The target is the major sperm protein of Steinernema.

Target sequence: MTISLTAEPTQLDIQASGGSYEVLLTNTGSERLTFKVKCNNNAFYTFKPVFGIIGVGQQKKVEVTRLYGGVSTDKMAIHYLPAPIGVYDPAEPFKQAKTFGAMPSIVDVNITAGENAIKSPDVANQNSYVPTMYDKPV

Starting minibinder sequence: SNALELYKLNKPEIKKAKKAQKKLKKLGFKLKKKGNERGAYIAFILFLYAYRLYKEAQEFIKRYERGEIND

A model of the two together, with the target as the first chain:
Amino acid sequence: MTISLTAEPTQLDIQASGGSYEVLLTNTGSERLTFKVKCNNNAFYTFKPVFGIIGVGQQKKVEVTRLYGGVSTDKMAIHYLPAPIGVYDPAEPFKQAKTFGAMPSIVDVNITAGENAIKSPDVANQNSYVPTMYDKPV
Amino acid sequence: SNALELYKLNKPEIKKAKKAQKKLKKLGFKLKKKGNERGAYIAFILFLYAYRLYKEAQEFIKRYERGEIND
Repeated sequence: MTISLTAEPTQLDIQASGGSYEVLLTNTGSERLTFKVKCNNNAFYTFKPVFGIIGVGQQKKVEVTRLYGGVSTDKMAIHYLPAPIGVYDPAEPFKQAKTFGAMPSIVDVNITAGENAIKSPDVANQNSYVPTMYDKPV
Repeated sequence: SNALELYKLNKPEIKKAKKAQKKLKKLGFKLKKKGNERGAYIAFILFLYAYRLYKEAQEFIKRYERGEIND
């Protein structure tokens, strides 16, 4: 009679300049689930889907799209609740949980949006090795 | 007709479903106050089922009363 949802990965390392990434949700419990994706920084992200239903032992991909922005450390929280047979609207159990006084369960995915060094060193970093060496000739 | 029989059968069940929701909410709250989180969780699951039954019955009754159901 317990619910369980896992997310993979639980840490996304992404480019602050934007990109598209995936988080795989797996229903590892014994109950059909509904989920809702939330984020502490909605200005920089869109999620697809934001709501969904996952049967026992099934998986669902959530596409995470990062919009251009500055480096940040953010959190994506997947709220989840049981979705009994006959529930077709994934938002409905969340509305009923508020009425009942039940809190959703949560699995977190941490997001670190940085400037990716793999984006080709402009080896200008080695500019950094070179041209910023004006103090060497002195 | 079958629709009329279903209407007569379902109309009193709406009241029973609402009473069940109310009782389950009270039960869940009592169990939570006693620290019985598992019992409160089960009450919530049953509350969701009662709500679904109520909504389906309510939608059927509304459509029947509007004359939208044939059969």

All structures and binding effects described here come from computational prediction, not laboratory measurement.

In round 1, as a result of p.Leu48His, predicted affinity decreases. Leu48, on binder helix 2, rests against target Pro84, Pro93 and Gln96, whereas the histidine variant cannot be placed reliably. A polar ring probably suits this proline-lined surface less well than leucine. The starting sequence remains the working design.

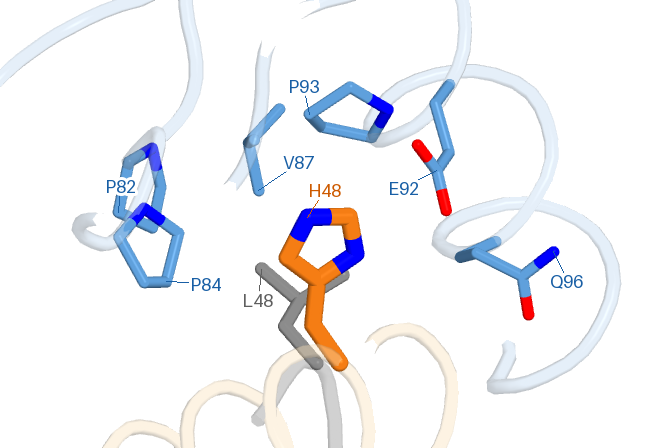
Substitution p.Leu48His (old side chain gray, new orange), overlaid on the earlier pose, with target Pro84, Pro93 and Gln96 in blue. Each close-up shows one of several predicted models, with close polar atoms joined by dashes; only those that persist from model to model count as bonds in the text.

In round 2, the p.Phe47Leu/p.Tyr49Glu variant's modelled grip on the target is looser than before. On binder helix 2, Phe47 originally meets target Phe100, and Tyr49 meets target Pro84. The variant has no dependable pose and is discarded. Either lost aromatic packing or a charge beside the proline could be responsible.

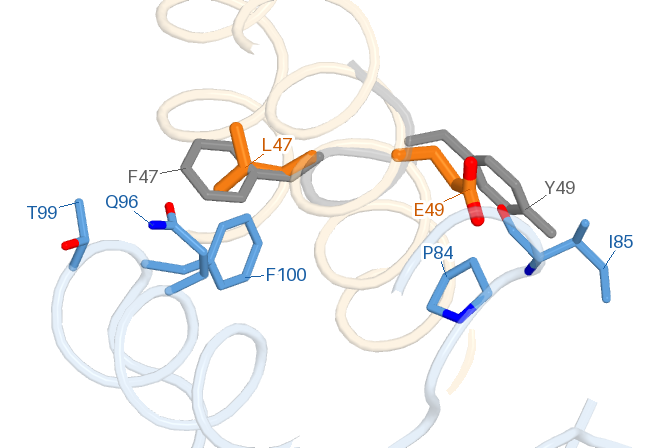
Substitutions p.Phe47Leu and p.Tyr49Glu, overlaid on the earlier pose, with target Pro84 and Phe100.

In round 3, combining p.Leu24Tyr, p.Leu48Lys and p.Arg52Trp is predicted to make a looser binder than the working design. Binder Leu24, on helix 1, only grazes target Phe100, but Leu48 covers the target prolines, and Arg52 bonds to the target's Gly86 backbone and Glu92 side chain. The new placement is uncertain. Burying lysine at position 48 is a plausible cost, although it is not tested alone.

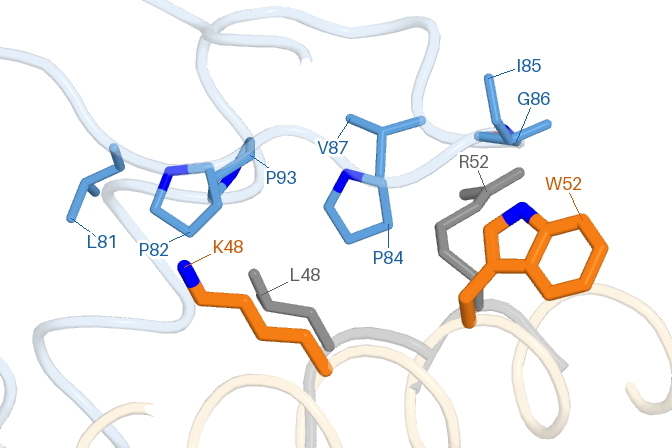
Substitutions p.Leu48Lys and p.Arg52Trp, overlaid on the earlier pose, with target Pro84, Gly86 and Pro93.

Round 4 introduces p.Gly28Tyr, p.Tyr49Ala and p.Arg52Ala: predicted affinity is greatly improved over the working design. On binder helix 1, Tyr28 packs against target Phe100, which glycine scarcely reaches, and neighboring Phe29 joins it. Binder Ala49 still meets target Pro84. Binder Ala52 stays against target Gly86 and Val87, but without arginine's hydrogen bond and salt bridge, and binder Lys25 loses its hydrogen bond to target Thr99. Better enclosure of Phe100 and a closer fit of small side chains to the target loop may outweigh these losses. All three substitutions are carried forward.

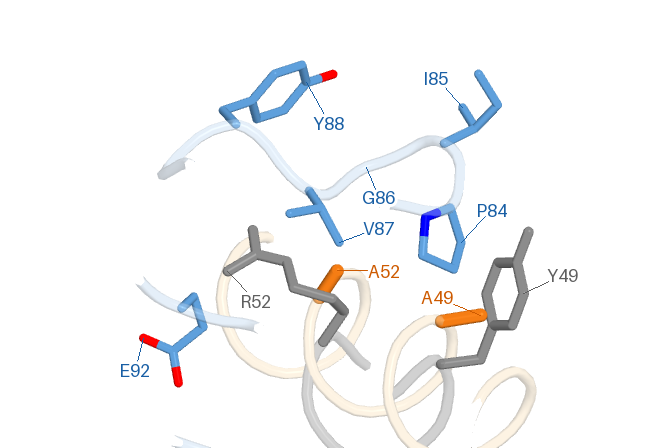
Substitutions p.Arg52Ala and p.Tyr49Ala, with target Pro84, Gly86, Val87 and Glu92.

Round 5 considers p.Phe29Leu, p.Ile42Trp and p.Phe44Ile, which together worsen predicted binding sharply. Beforehand, binder Phe29 and Phe44 both contact target Phe100, with Phe44 also covering target Gln96 and Ala97, while binder Ile42 just brushes target Met1. No reliable complex emerges. Thinner packing around Phe100 may contribute, as may the bulk of tryptophan.

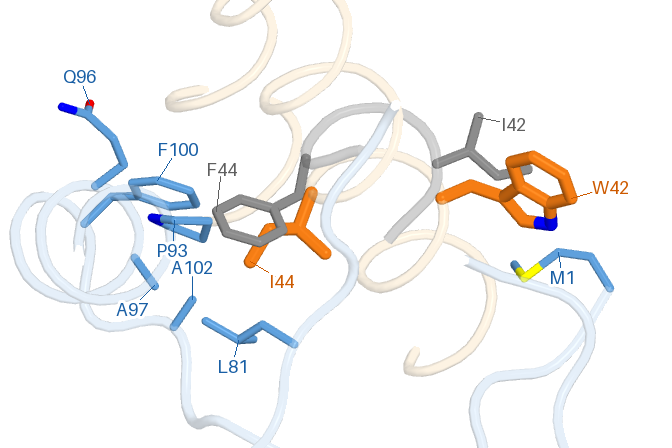
Substitutions p.Phe44Ile and p.Ile42Trp, with target Met1, Gln96, Ala97 and Phe100.

In round 6, variant p.Tyr28Met/p.Leu48Met/p.Tyr51Trp gives a large predicted affinity loss. The substitutions disturb binder Tyr28 on target Phe100, binder Leu48 on the target prolines, and the hydrogen bond from binder Tyr51 to target Glu92. Flexible methionines may fit less snugly, but without a trustworthy pose the cause is unresolved.

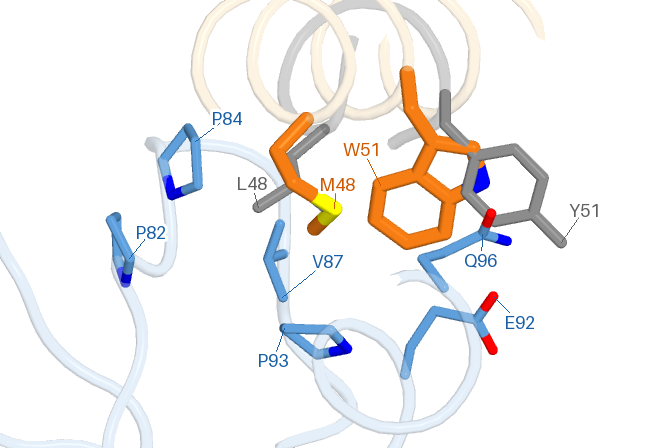
Substitutions p.Leu48Met and p.Tyr51Trp, with target Pro84, Glu92, Pro93 and Gln96.

In round 7, as a result of p.Glu56Asn, computed affinity increases. Glu56, on binder helix 2, hardly touches target Tyr88. Asparagine packs against that residue and hydrogen-bonds to the target Gly86 backbone. Its neutral amide, which unlike glutamate can donate a hydrogen bond, seems better matched to this loop. The substitution joins the working design.

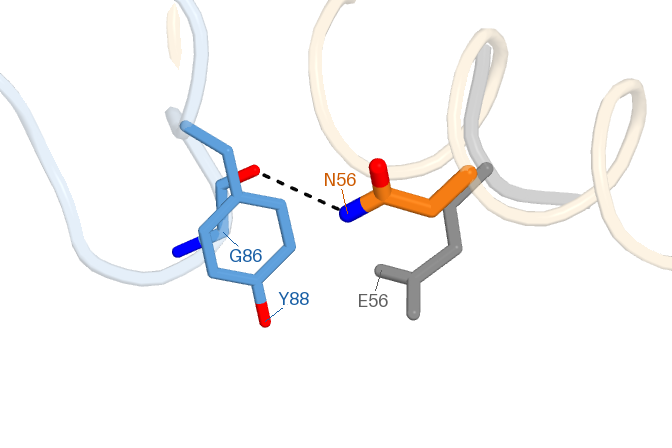
Substitution p.Glu56Asn, with target Gly86 and Tyr88.

In round 8, the p.Tyr28Gly/p.Ala52Gly/p.Asn56Glu variant's predicted grip is much looser than before. Binder Gly28 nearly loses touch with target Phe100, and binder Gly52 only skims target Ile85, Gly86 and Val87. Binder Glu56 hydrogen-bonds to target Tyr88 instead of the Gly86 backbone. The glycines remove packing surface and may also destabilize their helices.

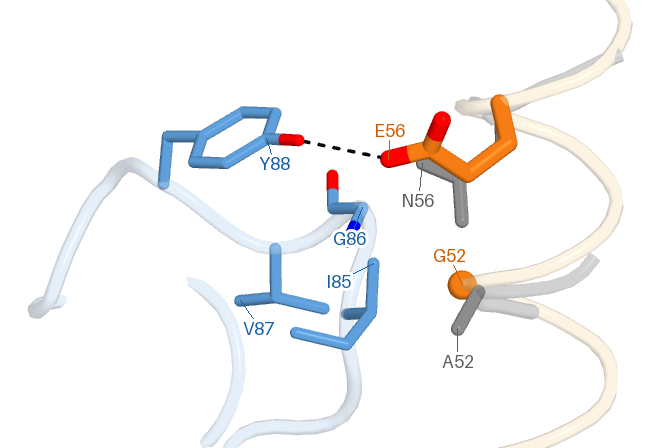
Substitutions p.Asn56Glu and p.Ala52Gly, with the old binder overlaid on the new pose, beside target Gly86, Val87 and Tyr88.

In round 9, p.Tyr28Gly alone is expected to make a looser binder than the working design. Packing between this position and target Phe100 largely disappears, and binder Ala52 leaves target Val87. New contacts from binder Lys32 to target Gly101 and binder Phe44 to target Ala102 apparently do not compensate. This isolates a contribution from the side chain at position 28, and the smaller drop suggests that the other substitutions in round 8 add their own cost.

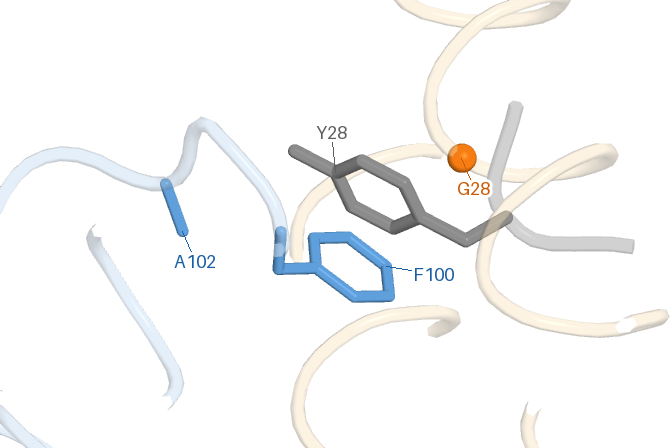
Substitution p.Tyr28Gly, with target Phe100 and Ala102.

Round 10 introduces p.Tyr28Val: predicted affinity is roughly retained from the working design. Valine still packs against target Phe100, whose backbone gains a hydrogen bond from binder Lys32. Position 28 thus appears to need nonpolar contact but not necessarily an aromatic ring. The working design keeps tyrosine.

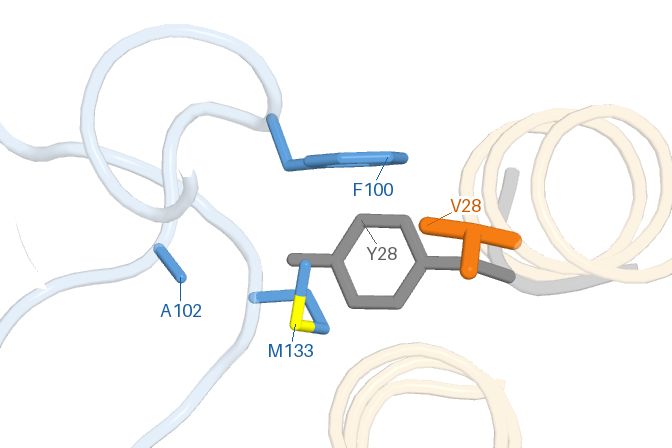
Substitution p.Tyr28Val, with target Phe100, Ala102 and Met133.

Round 11 considers p.Tyr41Leu and p.Tyr51Lys, which together improve modelled binding. On binder helix 2, position 41 shifts from target Pro82 to Met1. Binder Lys51 lacks tyrosine's hydrogen bond to target Glu92 but still lies against Glu92 and Gln96. Binder Ile42 and Ile45 gain packing on target Met1 and Pro84, respectively, and binder Lys55 forms a salt bridge with Glu92. Positive charge near that glutamate and aliphatic packing around the methionine could each help. Both substitutions are kept.

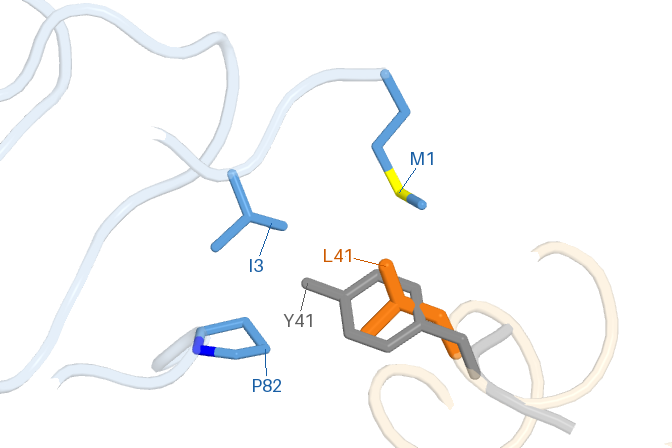
Substitution p.Tyr41Leu, with target Met1, Ile3 and Pro82.

In round 12, variant p.Lys16Ile/p.Glu37Lys gives approximate parity in predicted affinity. Neither binder position, on helices 1 and 2 respectively, has a persistent target contact before or after, which is consistent with the neutral result. Neither substitution is adopted.

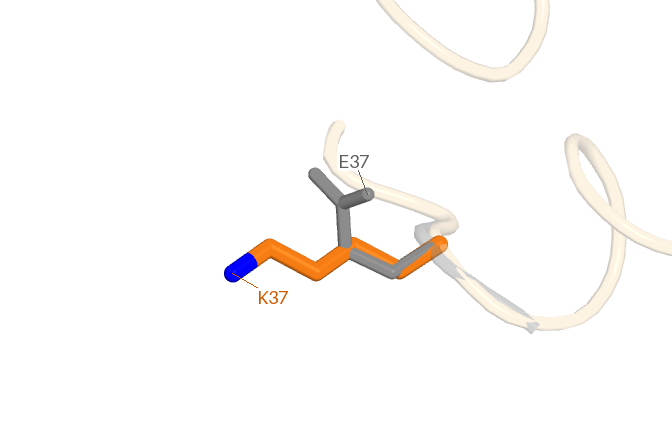
Substitution p.Glu37Lys, with no target residue near enough to draw.

In round 13, as a result of p.Phe47Asn and p.Ala52Leu, predicted affinity decreases steeply. Binder Asn47 still touches target Phe100 but trades phenylalanine's packing on target Gln96 for a hydrogen bond. Binder Leu52 keeps target Val87 and reaches Glu92 instead of Gly86, while binder Ala49 loses target Pro84. The polar amide may cover Phe100 poorly, and leucine may be too large to sit against the loop.

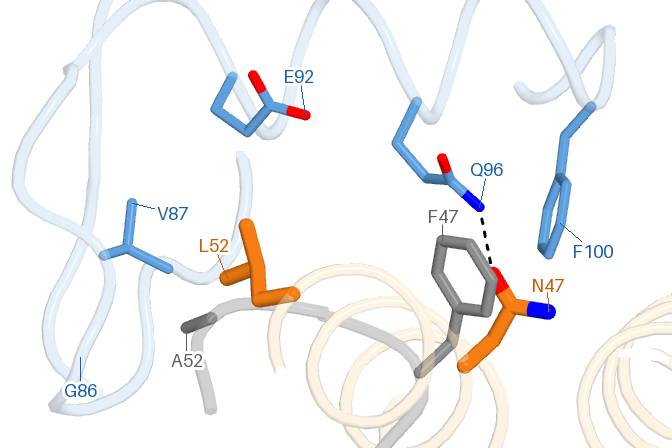
Substitutions p.Ala52Leu and p.Phe47Asn, with target Val87, Glu92, Gln96 and Phe100.

In round 14, the p.Tyr28Gly/p.Ala57Ser variant's computed grip is looser than before. Binder Gly28 again makes only glancing contact with target Phe100, and position 57, on binder helix 2, has no steady partner with either residue. Given round 9, removing tyrosine is the likelier cause.

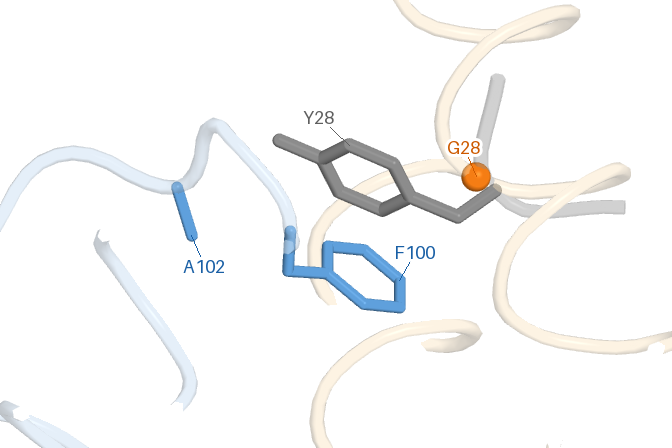
Substitution p.Tyr28Gly, with target Phe100 and Ala102.

In round 15, combining p.Phe29Tyr, p.Ile42Ser and p.Phe47Trp is predicted to make a far looser binder than the working design. Binder Tyr29 hydrogen-bonds to the backbone of target Phe100 instead of packing against that residue, and binder Ser42 all but releases target Met1. Binder Trp47 keeps phenylalanine's partners, target Gln96 and Phe100. Lost hydrophobic contact is a reasonable explanation, although the individual effects cannot be separated.

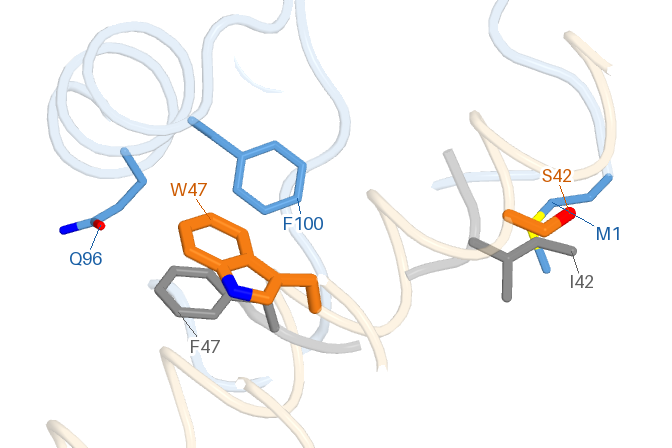
Substitutions p.Phe47Trp and p.Ile42Ser, with target Met1, Gln96 and Phe100.

Round 16 introduces p.Glu5Ala, p.Lys11Phe and p.Tyr54Asp: predicted affinity is improved over the working design. Binder positions 5 and 11, on helix 1, and 54, on helix 2, make no lasting target contact in either form. Binder Asn56 regains packing against target Tyr88, but the contacts offer no direct explanation for the improvement. All three substitutions are carried forward.

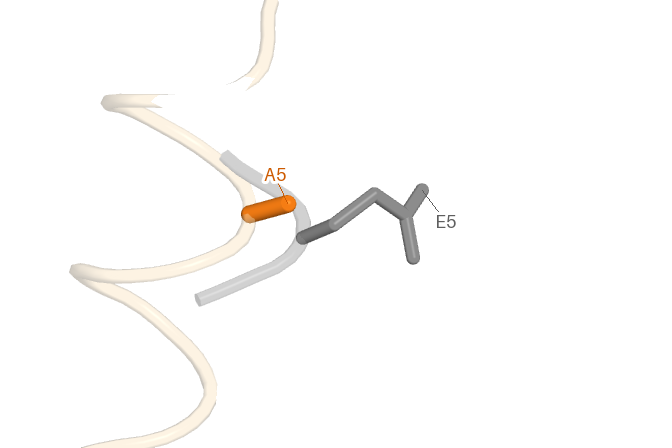
Substitution p.Glu5Ala, with no target residue near enough to draw.

Round 17 considers p.Phe44Tyr, which worsens predicted binding. The binder ring remains against target Gln96, Ala97 and Phe100, and tyrosine adds hydrogen bonds to the target backbone at Pro93 and Ala97. These bonds may not repay the cost of removing the hydroxyl from water and fitting it into a closely packed site.

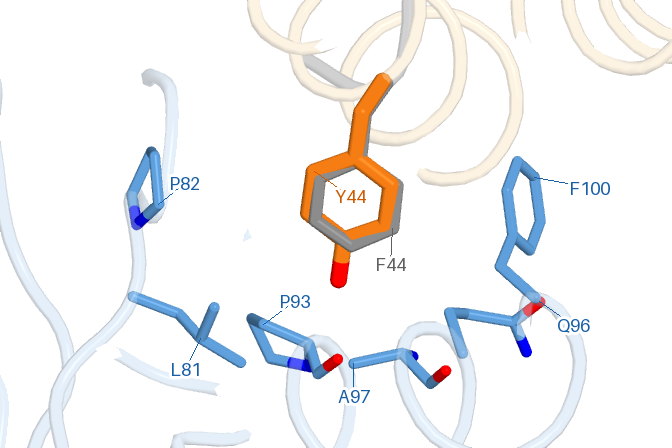
Substitution p.Phe44Tyr, with target Pro93, Gln96, Ala97 and Phe100.

In round 18, variant p.Phe47Ala/p.Leu48Tyr/p.Lys55Ala gives a large predicted affinity loss. It removes the binder ring lying against target Gln96 and Phe100, enlarges the side chain facing target Pro84 and Pro93, and deletes the lysine paired with target Glu92. No credible pose is found, so lost packing, crowding and lost charge pairing all remain possible causes.

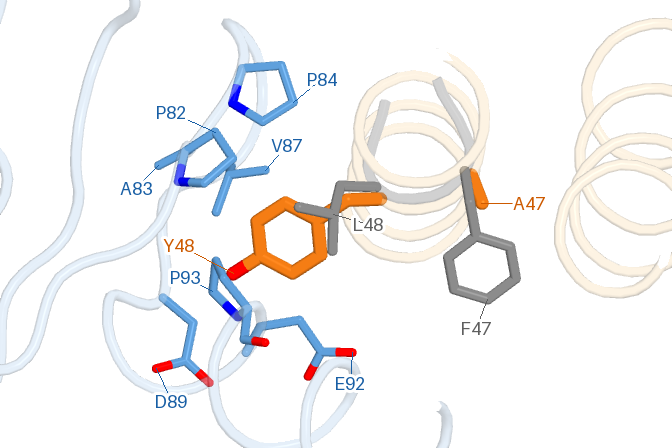
Substitutions p.Leu48Tyr and p.Phe47Ala, overlaid on the earlier pose, with target Pro84, Glu92 and Pro93.

The best design overall is the working design from round 16. Its interface is confidently modelled, and it is predicted to bind far better than the starting sequence. It carries p.Glu5Ala, p.Lys11Phe, p.Gly28Tyr, p.Tyr41Leu, p.Tyr49Ala, p.Tyr51Lys, p.Arg52Ala, p.Tyr54Asp and p.Glu56Asn.

Final sequence: SNALALYKLNFPEIKKAKKAQKKLKKLYFKLKKKGNERGALIAFILFLAAKALDKNAQEFIKRYERGEIND

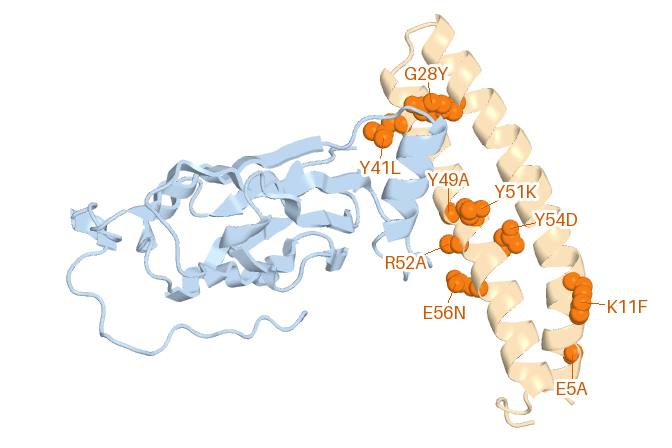
The whole final complex, with the target pale blue, the binder pale orange and side chains that differ from the start as orange spheres.

The predictions favor a binder that surrounds target Phe100 with nonpolar side chains: phenylalanine at binder positions 29, 44 and 47, and tyrosine or valine at 28. They also favor aliphatic residues elsewhere, with binder Leu48 against target Pro84 and Pro93, and binder Leu41, Ile42 and Ile45 around target Met1. Along the target loop from Pro84 to Tyr88, the preferred binder residues are small alanines at 49 and 52 and a backbone-bonding asparagine at 56, while lysines at 51 and 55 complement target Glu92. Only the preferences at 28, 44, 48 and 56 rest on single substitutions.

The predictions disfavor glycine at binder position 28, a ring hydroxyl at 44 and histidine at 48. Less certainly, they disfavor other replacements for Leu48, smaller or polar residues at 47, and glycine or leucine at 52. Around target Phe100, added hydrogen bonds appear to be a poor substitute for well-fitted nonpolar packing.